Side-chain swaps in an antibody Fv against an Apibacter DUF1508 protein

The site on the DUF1508 domain-containing protein from Apibacter posed a mixed chemical problem: hydrophobic side chains lay among charged and polar groups, so a binder had to cover the former without leaving the latter buried and unpaired. All structures and binding outcomes here were computed, not measured.

Target sequence: MFEIFKDKEGAFFFRLKEKNGQIILESDGYTQKTNCQKGISSVKRNSKNEDRFEVKQASNKKWMFSLKSGNGQLVGTSSYFDSETDAKNGVRTVMKTAPVSETVDLSK

Starting Fv, numbered sequentially along each chain: VH: QVQLVQSGAEVKKPGASVKVSCKAFGYTFLRYLIHWVRQAPGQGLEWVGWIDPRLDWEKYAQKFQGRVTMTRDTSISTAYMELSRLRSDDTAVYYCARMSLNDEGGINPVWGQGTMVTVSS VL: DIQMTQSPSSVSASVGDRVTIACRASQDHNVIVNWYQQRPGKAPQLLIYADSNLDSGVPSRFSGSGSGTDFTLTINSLQPEDFATYYCQQSNMDGSTFGGGTKLEIK

Trial 1. Heavy-chain Y32K, D56K and R98H were of interest because they greatly impaired predicted binding relative to the start. Heavy-chain Tyr32 had rested on target Phe13, Asp56 had hydrogen-bonded through its backbone to target Ser59, and Arg98 had formed a salt bridge with target Glu9. The variant could not be placed reliably, so its contacts were unknown.

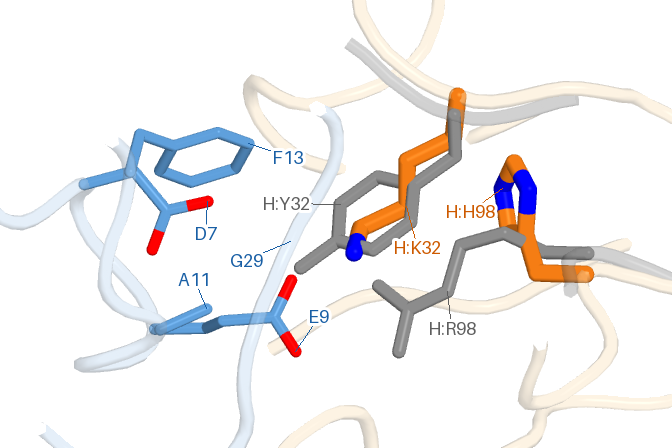
Heavy-chain Y32K and R98H overlaid on the earlier pose near target Glu9 and Phe13, with old side chains gray, new ones orange and target residues blue. Dashes in these pictures mark polar contacts in a single prediction; the text goes by what most predictions agree on, which may be fewer bonds.

Trial 2. Predicted binding under heavy-chain R54L and S100L with light-chain V31H was severely impaired. The modelled complex was uncertain, but leucine could not reproduce the salt bridge from heavy-chain Arg54 to target Glu26, or its hydrogen bonds to target Thr77 and Ser78. This was a plausible cause, as the other two positions had only grazed the target.

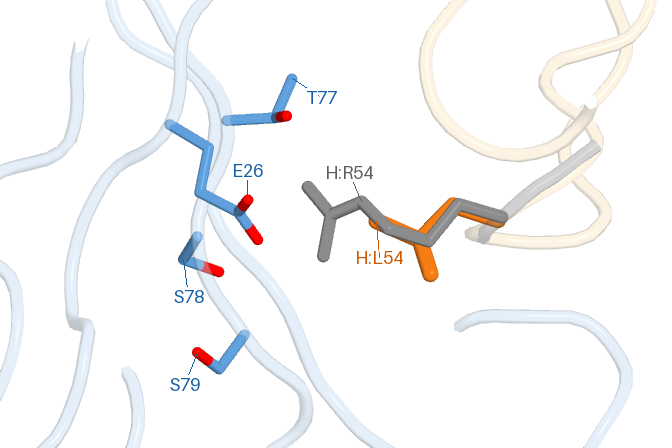
Heavy-chain R54L overlaid on the earlier pose near target Glu26, Thr77 and Ser78.

Trial 3. The effect of heavy-chain D52L and D103P with light-chain M93I was to boost predicted binding, and this variant became the current lead. Heavy-chain Leu52 brushed target Thr77, while Pro103 gave up a hydrogen bond to target Ser42. Light-chain Ile93 retained contacts with target Lys68, Gly72 and Leu74. Removing two carboxylates may have lowered the cost of shedding water, but no swap was isolated.

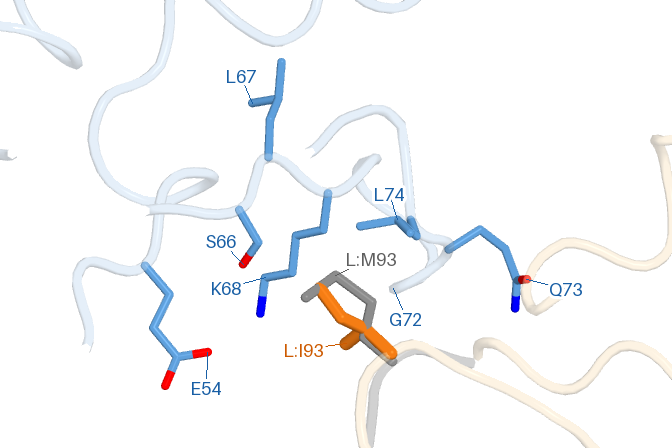
Light-chain M93I near target Lys68, Gly72 and Leu74.

Trial 4. For heavy-chain L33F and G106H, the direction of predicted binding was upward, and both were carried forward. Heavy-chain Phe33 lay against target Asp28 and Leu74, where leucine had made no steady contact. Heavy-chain His106 took over backbone hydrogen bonding to target Thr31 from its neighbour Gly105. Either the ring's added reach or the altered loop could have helped.

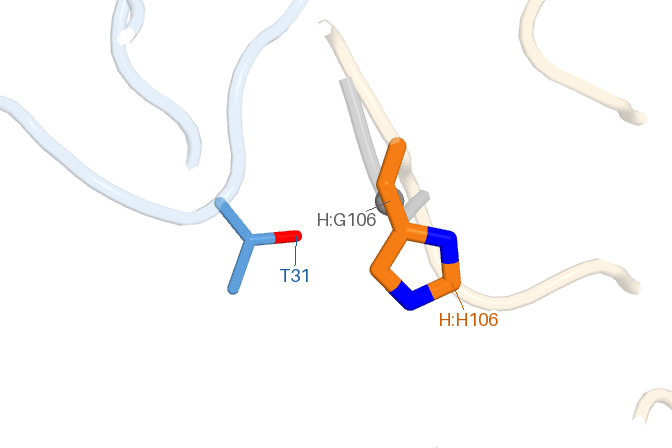
Heavy-chain G106H beside target Thr31.

Trial 5. Heavy-chain R31L was of interest because it scarcely moved predicted binding, and it was not adopted. Leucine kept contact with target Phe13 but lost target Phe5 and the salt bridge to target Glu26. Relief of repulsion from target Arg15 may have offset those losses.

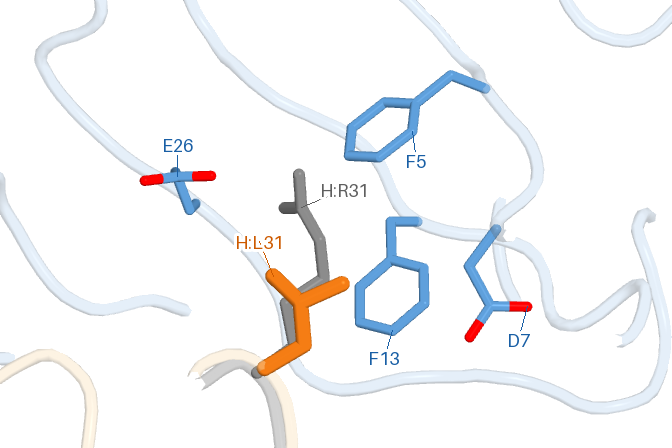
Heavy-chain R31L near target Phe5, Phe13 and Glu26.

Trial 6. Predicted binding under heavy-chain I107P was improved, and the swap joined the current lead. Isoleucine had lain against target Gly29 and Tyr30, whereas proline made no steady contact. Instead, heavy-chain Asn102 hydrogen-bonded to the target Gly29 backbone and, with heavy-chain Pro103, covered target Tyr30. Proline restricts backbone motion and probably acted indirectly, by shaping CDR-H3.

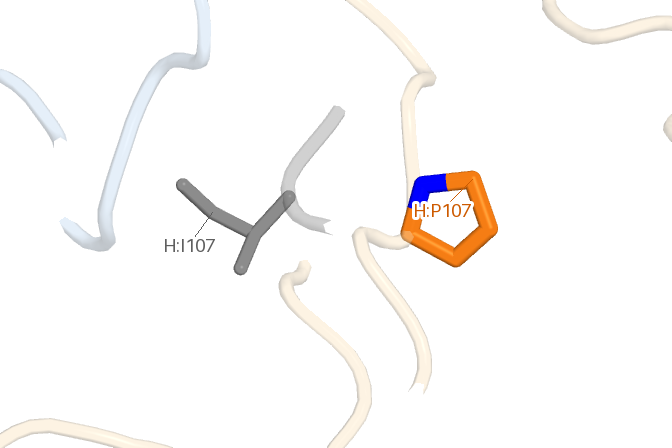
Heavy-chain I107P, with the old binder overlaid on the new pose and no target residue near enough to draw.

Trial 7. For heavy-chain W57L and L101I, the direction of predicted binding was sharply downward. Heavy-chain Trp57 had spanned target Lys56, Met64, Ser66, Leu74 and Thr77, of which leucine reached only Met64. Heavy-chain Ile101 preserved its predecessor's contacts, making loss of the broad indole ring the likelier cause.

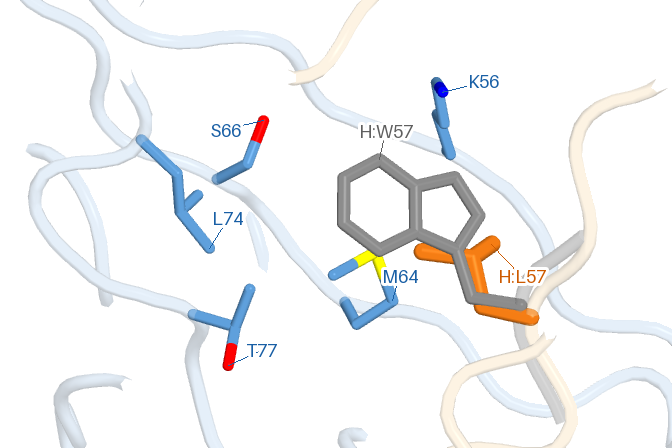
Heavy-chain W57L near target Lys56, Met64, Leu74 and Thr77.

Trial 8. Heavy-chain L55F merited attention because it greatly impaired predicted binding. Phenylalanine kept leucine's packing against target Met64, Thr77 and Tyr80 and added Ser78 and Ser79. However, the backbone hydrogen bond to target Tyr80 shifted to heavy-chain Arg54, and heavy-chain Trp57 left target Thr77. The larger ring may have displaced a closely fitted loop.

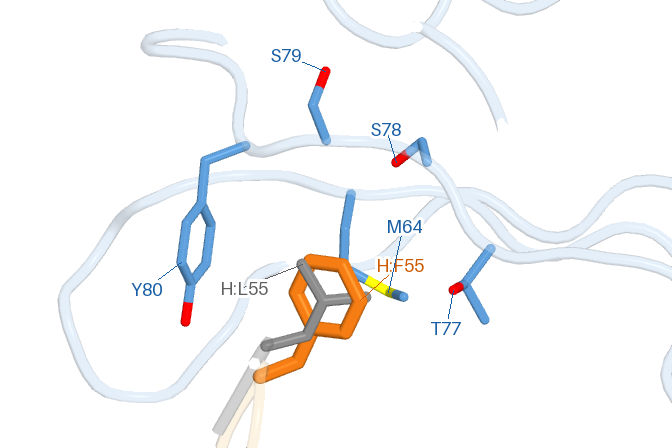
Heavy-chain L55F near target Met64, Thr77 and Tyr80.

Trial 9. Predicted binding under heavy-chain W57L and E104L was much weaker. Heavy-chain Leu57 again reached only target Met64. Heavy-chain Leu104 touched target Asn35 and Lys38 but lacked glutamate's hydrogen bonds to target Thr31, Gln32 and Asn35. Both losses could have contributed.

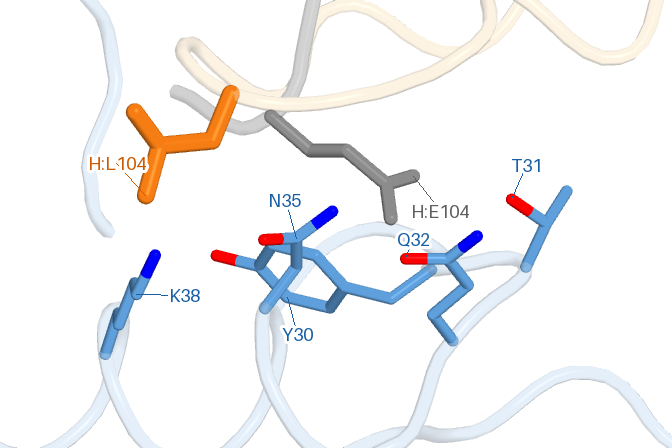
Heavy-chain E104L near target Thr31, Gln32, Asn35 and Lys38.

Trial 10. The effect of heavy-chain R54Y and W57M was to reduce predicted binding greatly. Heavy-chain Tyr54 only skimmed the surface, without arginine's salt bridge to target Glu26 or its hydrogen bonds, and Met57 contacted only target Met64. Neutral bulk apparently could not replace the combination of a positive charge and a wide, flat ring.

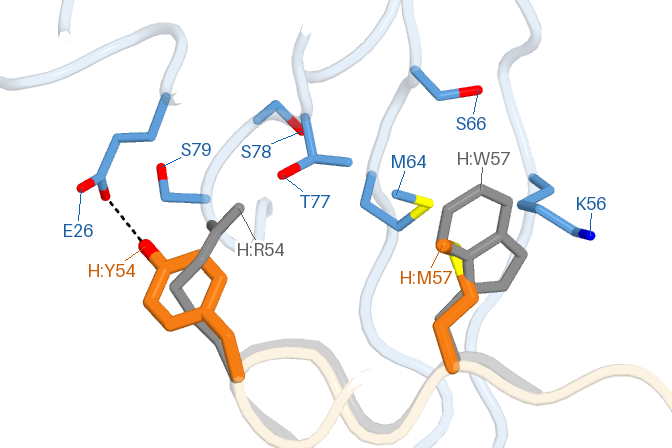
Heavy-chain R54Y and W57M near target Glu26, Met64 and Thr77.

Trial 11. For heavy-chain D56W and light-chain H29Y, predicted binding moved in neither direction, and the current lead stood. Heavy-chain Trp56 settled against target Ser59, which aspartate had only brushed, while light-chain Tyr29 remained marginal to target Asn71. Both positions seemed peripheral.

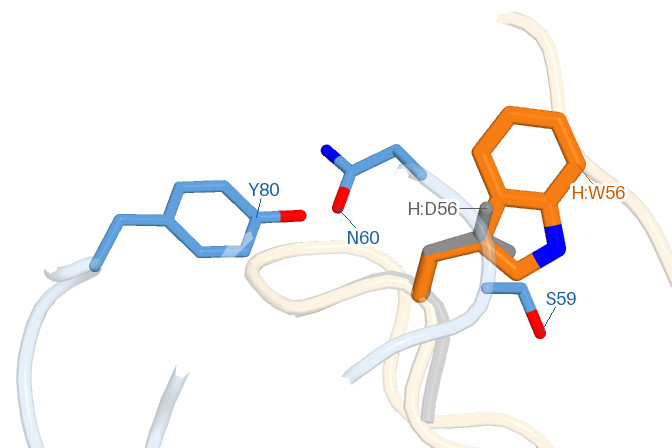
Heavy-chain D56W near target Ser59, Asn60 and Tyr80.

Trial 12. Heavy-chain G26S and Y27L with light-chain I32F merited attention because they hardly changed predicted binding; none was kept. The heavy-chain positions still only grazed the target loop at Lys8 and Glu9. Light-chain Phe32 touched target Gln73 less than isoleucine had, and light-chain Ser91 lost its hydrogen bond there. New contacts, including one from heavy-chain Thr28 to target Glu9, may have compensated.

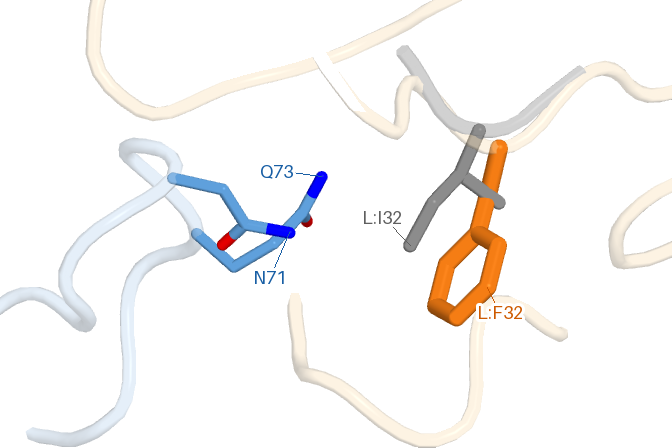
Light-chain I32F near target Asn71 and Gln73.

Trial 13. Predicted binding under heavy-chain L55F and light-chain N30G was impaired. Heavy-chain Phe55 lost leucine's contact with target Thr77 and its backbone hydrogen bond to target Tyr80. Light-chain Gly30 gained a backbone hydrogen bond to target Asn71, which may have softened the penalty seen with L55F alone.

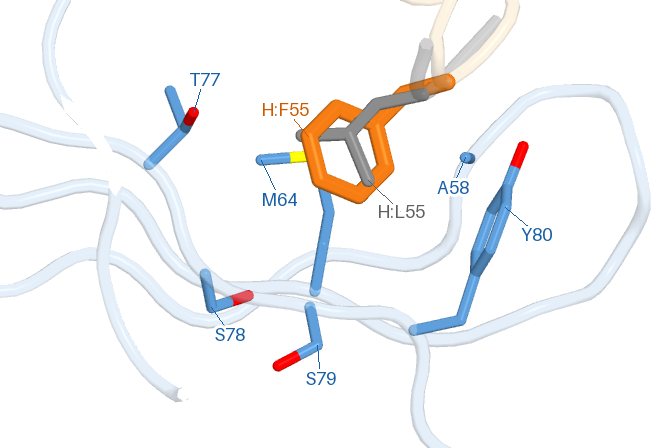
Heavy-chain L55F near target Met64, Ser79 and Tyr80.

Trial 14. The effect of heavy-chain R31A and light-chain I93L was to reduce predicted binding. Heavy-chain Ala31 kept target Phe13 but no longer reached Phe5. Light-chain Leu93 retained the backbone hydrogen bond to target Gly72 but lost packing there, and heavy-chain Trp57 left target Leu74. Small packing losses may have accumulated, although the contacts singled out neither swap.

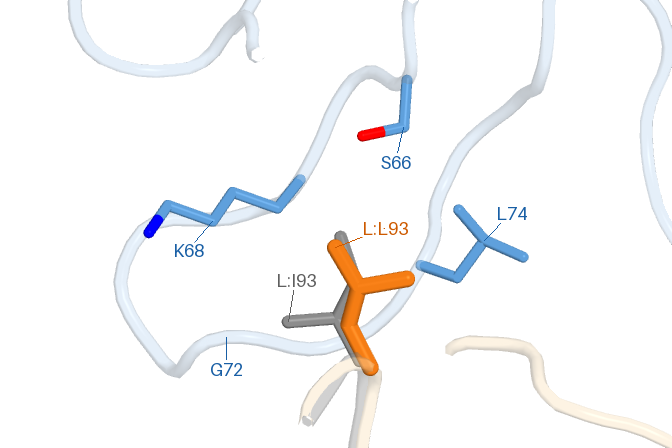
Light-chain I93L near target Lys68, Gly72 and Leu74.

Trial 15. For heavy-chain Y32F, S100T and L101I, the direction of predicted binding was downward. Heavy-chain Phe32 still lay on target Phe13 but lacked the hydroxyl to bond with target Asp7. Heavy-chain Thr100 exchanged a hydrogen bond to the target Gly29 backbone for packing against target Asp28. These polar losses perhaps outweighed a new backbone hydrogen bond between heavy-chain Ile101 and target Leu74.

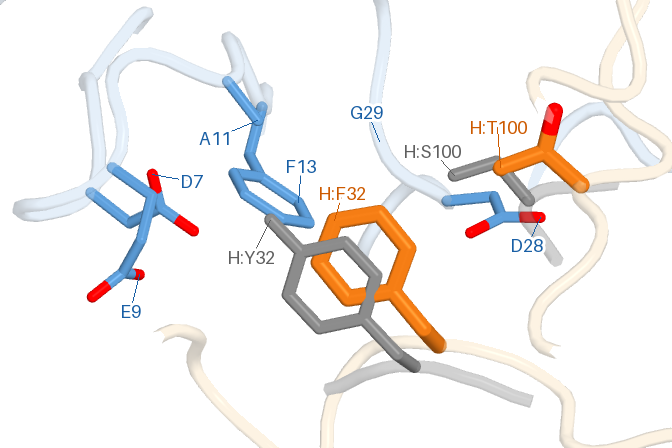
Heavy-chain Y32F and S100T near target Asp7, Phe13, Asp28 and Gly29.

Trial 16. Heavy-chain F33V and P103H were of interest because they impaired predicted binding. Heavy-chain Val33 lost target Leu74 and scarcely reached target Asp28. Heavy-chain Pro103 had nestled against target Tyr30, Gln73 and Val75, of which histidine kept only Gln73. Both swaps appeared to loosen hydrophobic packing.

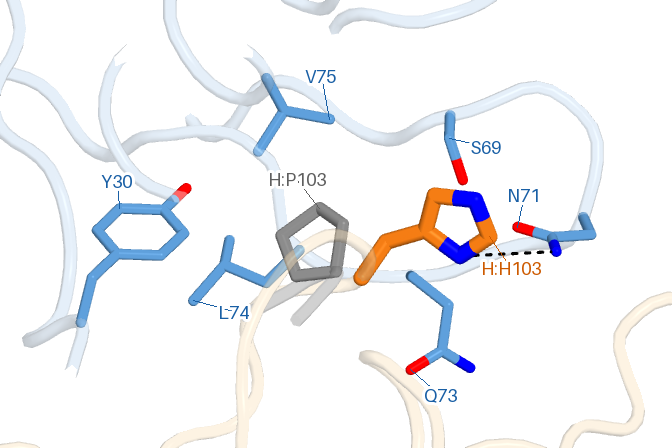
Heavy-chain P103H near target Tyr30, Gln73 and Val75.

Trial 17. Predicted binding under heavy-chain Y27E and light-chain I93D was roughly preserved, and neither was adopted. Heavy-chain Glu27 came to rest against target Lys8. Light-chain Asp93 formed a salt bridge with target Lys68, but sat near target Glu54 and lost contacts with target Gly72 and Leu74. Gains and costs apparently cancelled.

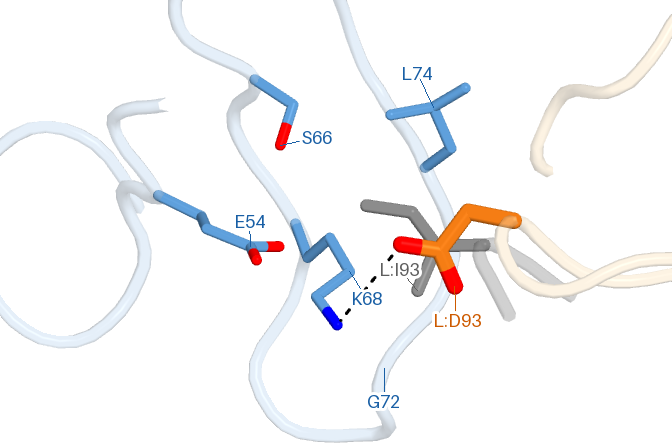
Light-chain I93D near target Glu54, Lys68, Gly72 and Leu74.

The best design overall came from trial 6 and was predicted to bind far better than the start. It carried heavy-chain L33F, D52L, D103P, G106H and I107P with light-chain M93I.

Final sequence: VH: QVQLVQSGAEVKKPGASVKVSCKAFGYTFLRYFIHWVRQAPGQGLEWVGWILPRLDWEKYAQKFQGRVTMTRDTSISTAYMELSRLRSDDTAVYYCARMSLNPEGHPNPVWGQGTMVTVSS VL: DIQMTQSPSSVSASVGDRVTIACRASQDHNVIVNWYQQRPGKAPQLLIYADSNLDSGVPSRFSGSGSGTDFTLTINSLQPEDFATYYCQQSNIDGSTFGGGTKLEIK

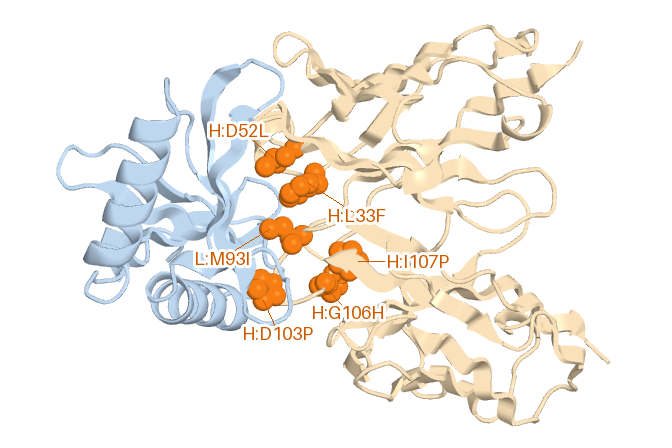
The whole final complex, with the target pale blue, the binder pale orange and side chains differing from the start as orange spheres.

The predictions favored a closely fitted CDR-H2: heavy-chain Arg54 to pair with target Glu26, Leu55 against target Met64 and Tyr80, and the broad ring of Trp57 across target Met64, Leu74 and Thr77. Elsewhere in the heavy chain, they favored aromatic Tyr32 and Phe33, positive Arg98 opposite target Glu9, hydrogen-bonding Ser100 and Glu104, and prolines at 103 and 107. Light-chain position 93 accommodated either isoleucine packing or an aspartate paired with target Lys68. Of these preferences, only heavy-chain Leu55 and Pro107 rested on isolated swaps. The predictions argued against enlarging heavy-chain Leu55 to a ring, shrinking Trp57 or Phe33, or stripping paired polar groups, and gave no reward for extra bulk at the rim.